The target is the ECF-subfamily RNA polymerase sigma-24 subunit from Exiguobacterium.

Target sequence: MLPTLDERLVDQIRLKNRQALEHLYSRYESLLYRYALHLNDHPATAEAALTDLFCRIWQQRLHFNPHSETIRATLIRSLEEIMHYMKEDKSDSNTSKIPSA

Starting minibinder sequence: MSEAEEMVEEYRRRYRKRRKELRKEVKKVVKKYFPGVKLSDEELDEIADTIFDEEIELASNPSKLSEGEKDILVRLIIAALYEFFKRKAEKEYL

Predicted complex (target, then binder):
């Protein structure tokens, strides 16, 4: 069984090949950026989320399990989690008692 | 600022520049081989995505390609346009 391109890129990233990280970024930037804007139509937030995602990949803080979920699906799900965390973190820090308003 | 953040920001800058250049190449191919066809920026980006998926090295540096490599890139663009139009016609018909 031959590994997919995405699987090969992730393996090379694990070996700290910077060109593989850039290759994965270039491959997915358009899809992920547009999806991030769909989730929250704010360009700066979308860019920050993409940066966070790829930093996690480089730092091996994001786990890929390709026999249960494609690399592409993992990227999409992880982006959703990052965007959700960024939204909830802001809500928690700005939480006030609603009746007092 | 972390080293990883700096790397990713540089990759974003390079990607956006490379995508702009690839879009120009796609427009040239459309003008030459599919005259009268006009594609939106979104449609041009879809074509570019297909090419990045298949031949990232050719797509990333169009201005640095040898004559033979440029010829290969043009053929890939034509193939991607054909598949794009085929999928578009299929979806509109359904």
């Amino acid at each position: 069984m031959l590994p997919t391109l995405d699987e090969r890129l992730v393996d090379q990233i694990r070996l700290k090949n910077r060109q593989a990280l850039e290759h994965l970024y270039s491959r997915y930037e358009s899809l992920l950026y547009r999806y991030a804007l769909h989730l929250n139509d704010h360009p700066a937030t979308a860019e920050a989320a993409l940066t966070d995602l790829f930093c996690r990949i480089w730092q091996q803080r994001l786990h890929f399990n390709p026999h249960s979920e494609t690399i592409r699906a993992t990227l999409i799900r992880s982006l959703e989690e990052i965007m959700h965390y960024m939204k909830e973190d802001k809500s928690d820090s700005n939480t006030s008692k609603i009746p007092s308003a | 600022m972390s080293e990883a953040e700096e790397m990713v920001e540089e990759y974003r800058r390079r990607y956006r520049k490379r995508r702009k250049e690839l879009r120009k190449e796609v427009k040239k191919v459309v003008k030459k081989y599919f005259p009268g066809v006009k594609l939106s920026d979104e449609e041009l980006d879809e074509i570019a995505d297909t090419i990045f998926d298949e031949e990232i090295e050719l797509a990333s540096n169009p201005s640095k390609l040898s004559e033979g490599e440029k010829d290969i890139l043009v053929r890939l663009i034509i193939a991607a346009l054909y598949e794009f139009f085929k999928r578009k016609a299929e979806k509109e018909y359904l």

All structures and effects described here were predicted rather than measured, and real binding may differ.

## Step 1: Positions 9, 11, 12 and 42

With E9→D/Y11→F/R12→D/E42→D, the binder was predicted to bind far less avidly, and the start remained the incumbent. The variant could not be placed reliably. Originally, Y11 lay against target L21, E22 and Y25, while R12 hydrogen-bonded to target T51 and the E47 backbone; E9 and E42 made little or no contact. An aspartate facing target E47 is a plausible culprit, though it was not tested alone.

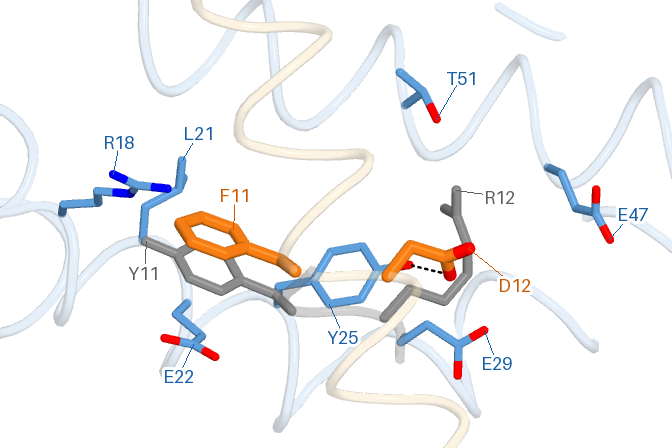
Y11→F/R12→D near target Y25, E47 and T51, with old side chains gray, new ones orange and target residues blue. The close-ups each come from a single predicted structure, whose polar contacts are dashed; the text follows the consensus of the predictions, so the two can differ.

## Step 2: Positions 5 and 15

E5→K/Y15→P brought a large predicted loss in complex formation, leaving no trustworthy bound structure. E5 had rested against target T51 and C55, and Y15 against target Y25, S26 and E29. Proline lacks the backbone hydrogen that a helix relies on, so it may have distorted helix 1 besides removing the ring.

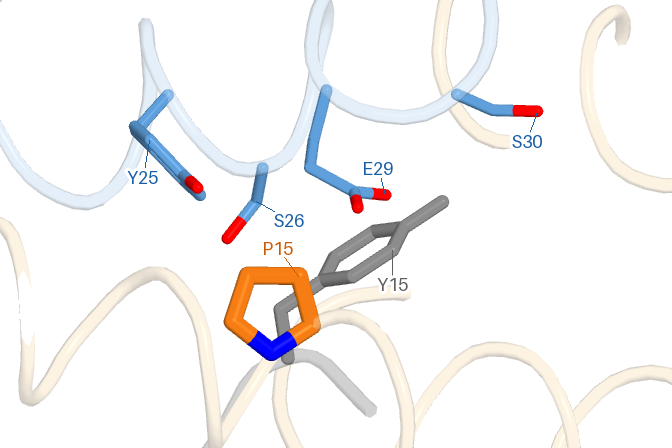
Y15→P beside target Y25, S26, E29 and S30.

## Step 3: Positions 11, 14, 56 and 64

Introducing Y11→M/R14→K/I56→Y/K64→E raised the predicted affinity, and this variant became the incumbent. M11 gave up tyrosine's hydrogen bond to the target R18 backbone but still covered target L21, E22 and Y25. K14 preserved a salt bridge to target E22, Y56 reached target S26 as well as H23, and E64 made no lasting contact. Broader packing may have helped, but no mutation can be credited alone.

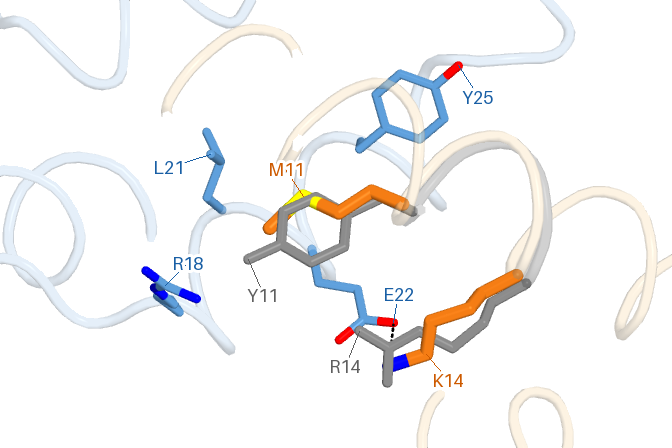
Y11→M/R14→K beside target R18, L21, E22 and Y25.

## Step 4: Positions 5 and 56

E5→S/Y56→K is worth a look because it severely impaired modelled binding. No dependable complex emerged. Serine may be too short to replace E5 against target T51 and C55, while lysine removed the ring that had met target H23 and S26.

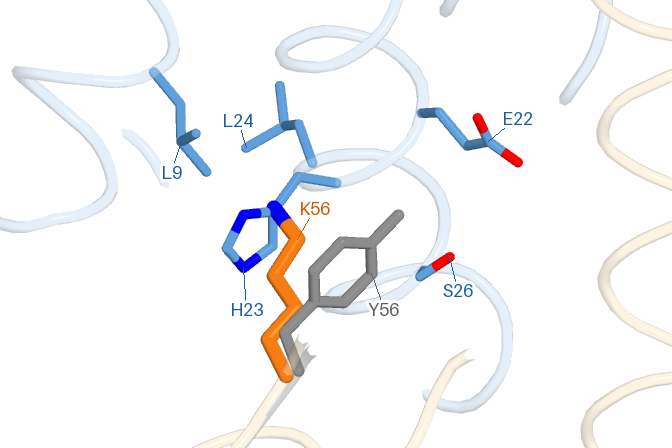
Y56→K, overlaid on the incumbent's pose, near target E22, H23 and S26.

## Step 5: Positions 16 and 49

With R16→E/D49→E, the binder was expected to hold the target far less avidly. R16 had formed salt bridges with target E29 and E47, whereas E16 set a negative charge beside that same E29. At position 49, a salt bridge to target R34 gave way to a hydrogen bond with target S30. Lost charge pairs and new repulsion offer a likely explanation.

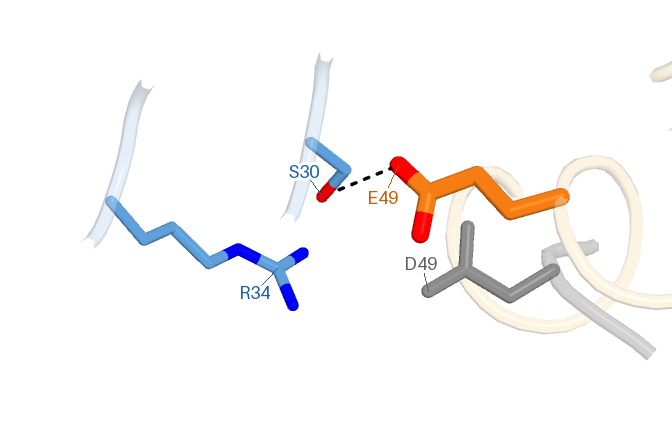
D49→E beside target S30 and R34.

## Step 6: Positions 15 and 18

For Y15→L/R18→K, the computed consequence was a large loss in complex formation. K18 retained the salt bridge to target E22, but L15 reached only target Y25 and S26, no longer E29. Salt bridges from R16 to target E29 and from D49 to target R34 also disappeared. Leucine may cover this partly polar surface less well than tyrosine.

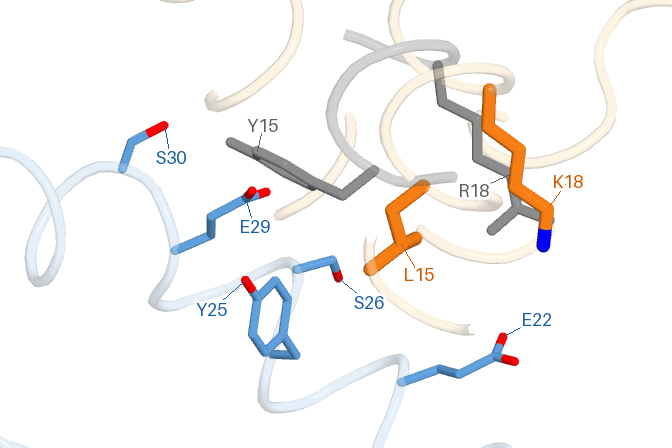
Y15→L/R18→K near target E22, Y25, S26 and E29.

## Step 7: Positions 7, 15, 16 and 56

Introducing M7→L/Y15→R/R16→K/Y56→P lowered the predicted affinity. L7 added contact with target L21, and R15 gained a salt bridge to target E29 and hydrogen bonds to target S26 and S30. However, K16 let go of target E29 and E47, and P56 only grazed target S26. The losses apparently outweighed the gains.

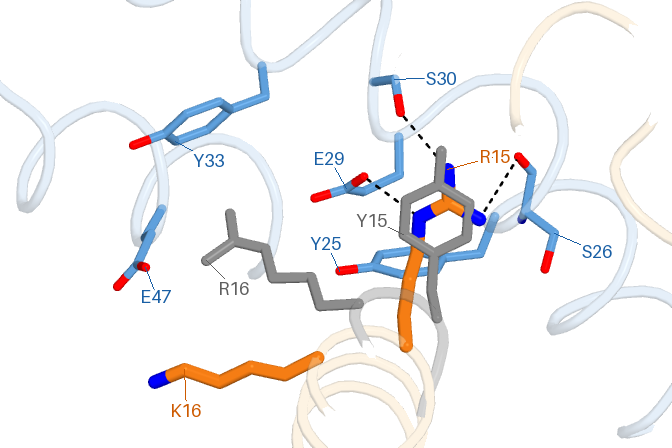
Y15→R/R16→K near target S26, E29, S30 and E47.

## Step 8: Positions 14 and 53

K14→N/D53→A deserves attention because it improved modelled binding, giving a new incumbent. Both positions surrendered salt bridges: N14 merely brushed target E22, and A53 met target R27 through a backbone hydrogen bond. Elsewhere, E10 and M11 engaged target R18, while R16 lost its bridge to target E29. Exposed charge pairs often contribute little because water competes for them, which may explain why these were dispensable.

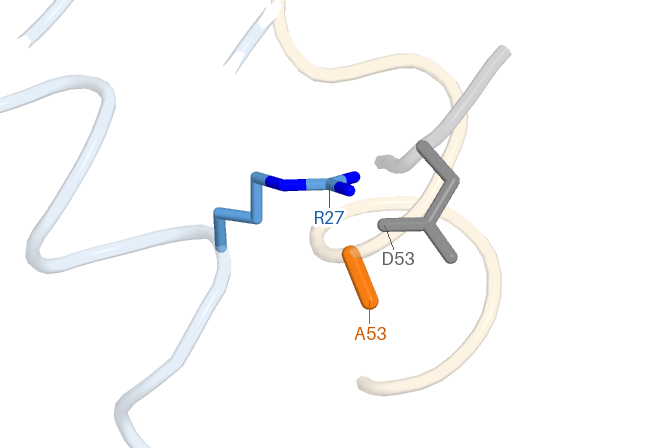
D53→A beside target R27.

## Step 9: Positions 11, 56 and 64

With M11→F/Y56→V/E64→K, the binder was predicted to bind more avidly and took over as incumbent. F11 laid its ring against target L21, E22 and Y25, dropping methionine's contact with target R18. V56 touched target R27 in addition to H23 and S26, while K64, in a loop, had no stable partner. The nonpolar replacements may fit better, though their effects were not separated.

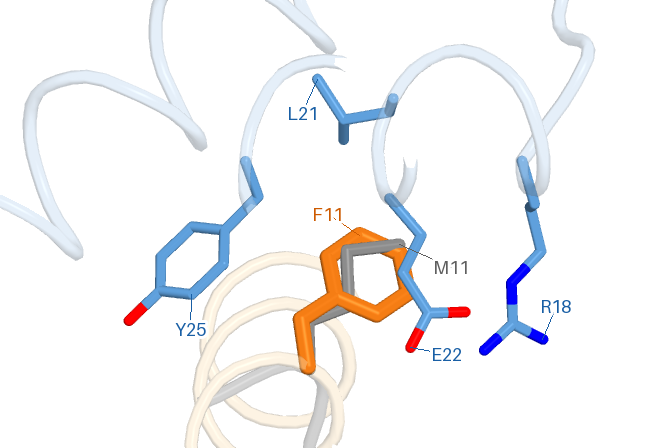
M11→F among target R18, L21, E22 and Y25.

## Step 10: Positions 11, 49 and 56

F11→Y/D49→S/V56→N produced a large computed loss in complex formation. Y11 regained its hydrogen bond to the target R18 backbone, and S49 kept one to target S30. Yet N56 retained only target H23, losing S26 and R27, and E10 lost its salt bridge to target R18. Added hydrogen bonding seemingly could not make up for this.

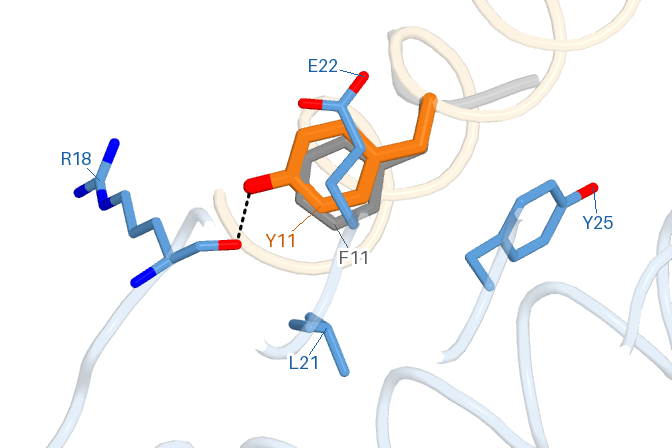
F11→Y among target R18, L21, E22 and Y25.

## Step 11: Positions 9, 11 and 46

Introducing E9→D/F11→E/E46→M sharply lowered the expected affinity. E11 lost contact with target L21 and brought a negative charge close to target E22. D9 and M46 only skimmed target T51 and R34, respectively, so an acid in place of the nonpolar ring is the likeliest cause, although unproven.

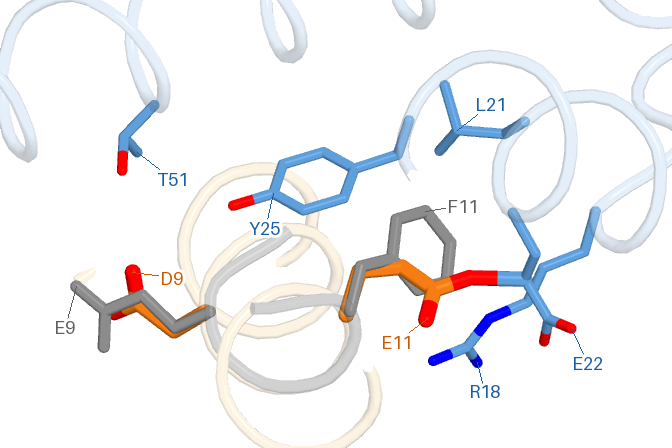
E9→D/F11→E near target L21, E22, Y25 and T51.

## Step 12: Positions 15, 16 and 53

Y15→I/R16→P/A53→L merits a look because it greatly impaired predicted binding. The variant's placement was too uncertain to interpret. It removed the Y15 ring from target S26 and E29 and the R16 charge from target E47, and proline may have disrupted helix 1. The role of L53 remained unclear.

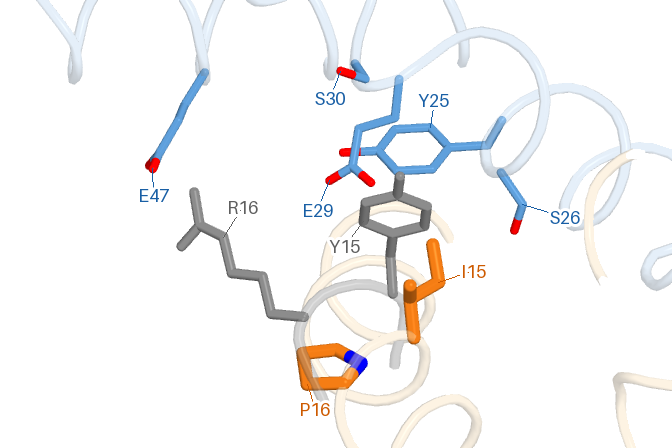
Y15→I/R16→P near target S26, E29 and E47.

## Step 13: Positions 7 and 87

With M7→L/R87→K, the binder was expected to bind much as before, and the incumbent stayed. Like methionine, L7 leaned on target R18 and W58, while position 87 had no steady contact either way. Either hydrophobic side chain appeared to serve at position 7.

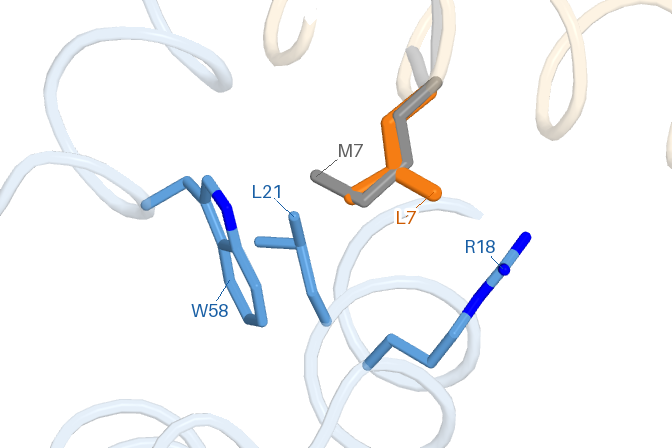
M7→L beside target R18, L21 and W58.

## Step 14: Positions 8 and 15

For V8→L/Y15→N, the predicted result was a large loss in complex formation. V8 had nestled among target Y25, T51 and F54; both the larger L8 and nearby E5 lost contact with target T51. N15 replaced ring packing with hydrogen bonds to target S26 and E29. Extra bulk at position 8, the missing ring, or both may have unseated the helix.

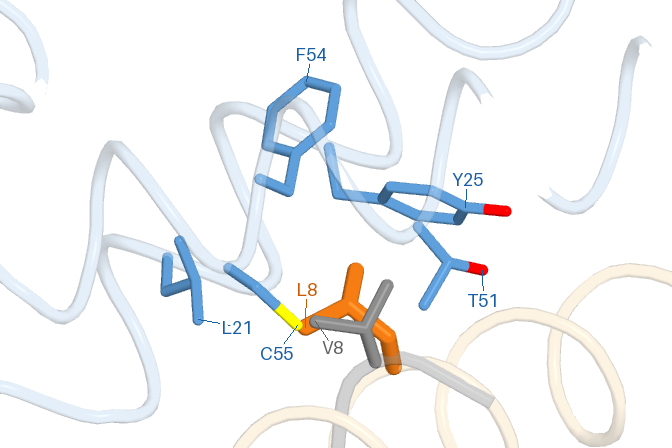
V8→L among target Y25, T51, F54 and C55.

## Step 15: Positions 11, 53 and 56

Introducing F11→Y/A53→D/V56→I, all starting residues, greatly lowered the computed affinity. Y11 again bonded to the target R18 backbone, and D53 formed salt bridges with target R27 and R72. But I56 reached only target H23, and E10 parted from target R18. As in step 10, new polar contacts accompanied narrower packing at position 56 and apparently failed to compensate.

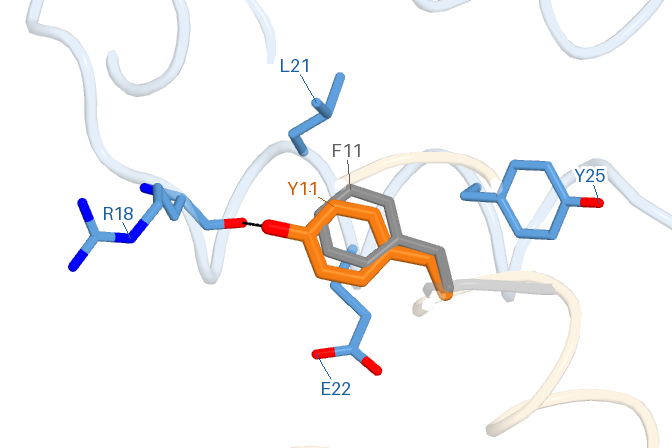
F11→Y beside target R18, L21, E22 and Y25.

## Step 16: Positions 11, 15, 56 and 71

F11→M/Y15→K/V56→P/D71→S is worth examining because it impaired modelled binding. M11 kept phenylalanine's partners, K15 formed a salt bridge with target E29, P56 traded target S26 for target L5, and S71 stayed out of steady contact. V8 lost target Y25 and E10 lost target R18, but other contacts appeared, so the interface offered no clear explanation.

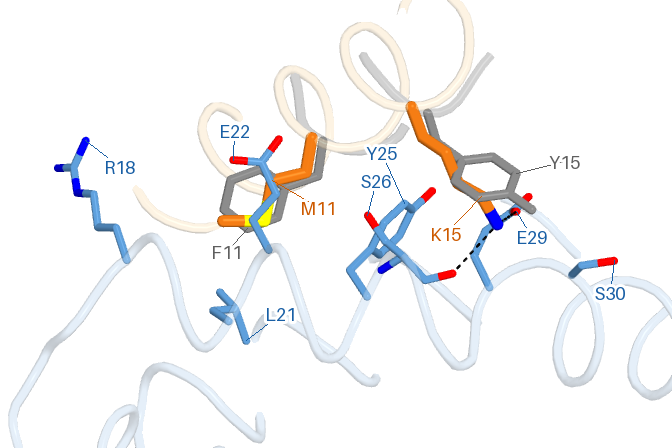
F11→M/Y15→K near target L21, E22, Y25, S26 and E29.

## Step 17: Positions 12, 15 and 52

With R12→K/Y15→R/F52→D, the binder was predicted to bind far less avidly. R12 had engaged target Y25, E47 and T51, whereas K12 kept only the hydrogen bond to target T51. R15 paired with target E29 but left target S26, D52 lost phenylalanine's faint contacts, and R16 separated from target E47. Lysine probably cannot reproduce the network made by arginine's broad, flat tip.

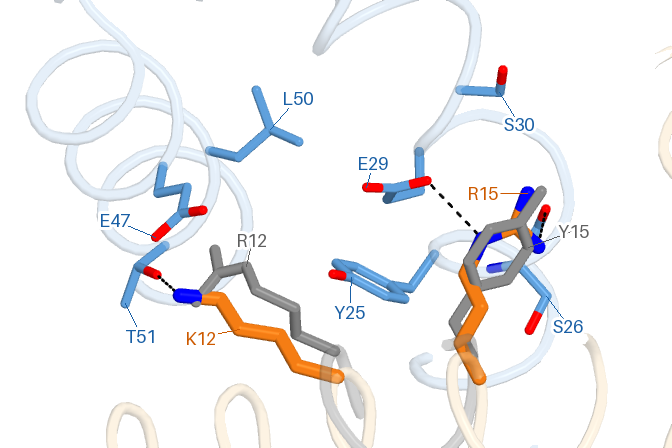
R12→K/Y15→R near target Y25, E29, E47 and T51.

## What the predictions favor

The best design was the incumbent from step 9, which differed from the start by Y11→F/R14→N/D53→A/I56→V and was predicted to bind far better.

Final sequence: MSEAEEMVEEFRRNYRKRRKELRKEVKKVVKKYFPGVKLSDEELDEIADTIFAEEVELASNPSKLSEGEKDILVRLIIAALYEFFKRKAEKEYL

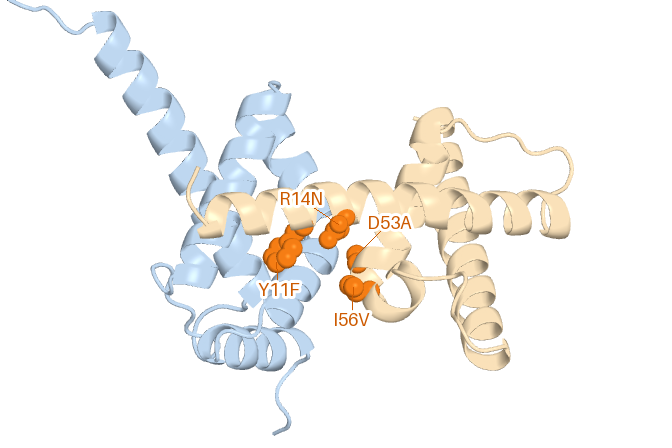
The final complex, with the target pale blue, the binder pale orange and side chains that differ from the start as orange spheres.

Binder helix 1 carried most of the interface. The predictions favor methionine or leucine at position 7 against target R18 and W58, a compact valine at 8 against target Y25, T51 and F54, and phenylalanine at 11 over target L21, E22 and Y25. They also favor keeping E5 against target T51 and C55, Y15 across target S26 and E29, and arginines at 12 and 16 facing target E47. Every variant that replaced one of these last four fared worse, although always alongside other mutations.

Beyond that core, the preferred residues were valine at 56, spanning target H23, S26 and R27, and neutral asparagine and alanine at 14 and 53, where salt bridges appeared unnecessary. The predictions argue against proline in helix 1, acids at 11, 12 or 16 near the target's glutamates, and giving up close packing merely to add a hydrogen bond or charge pair.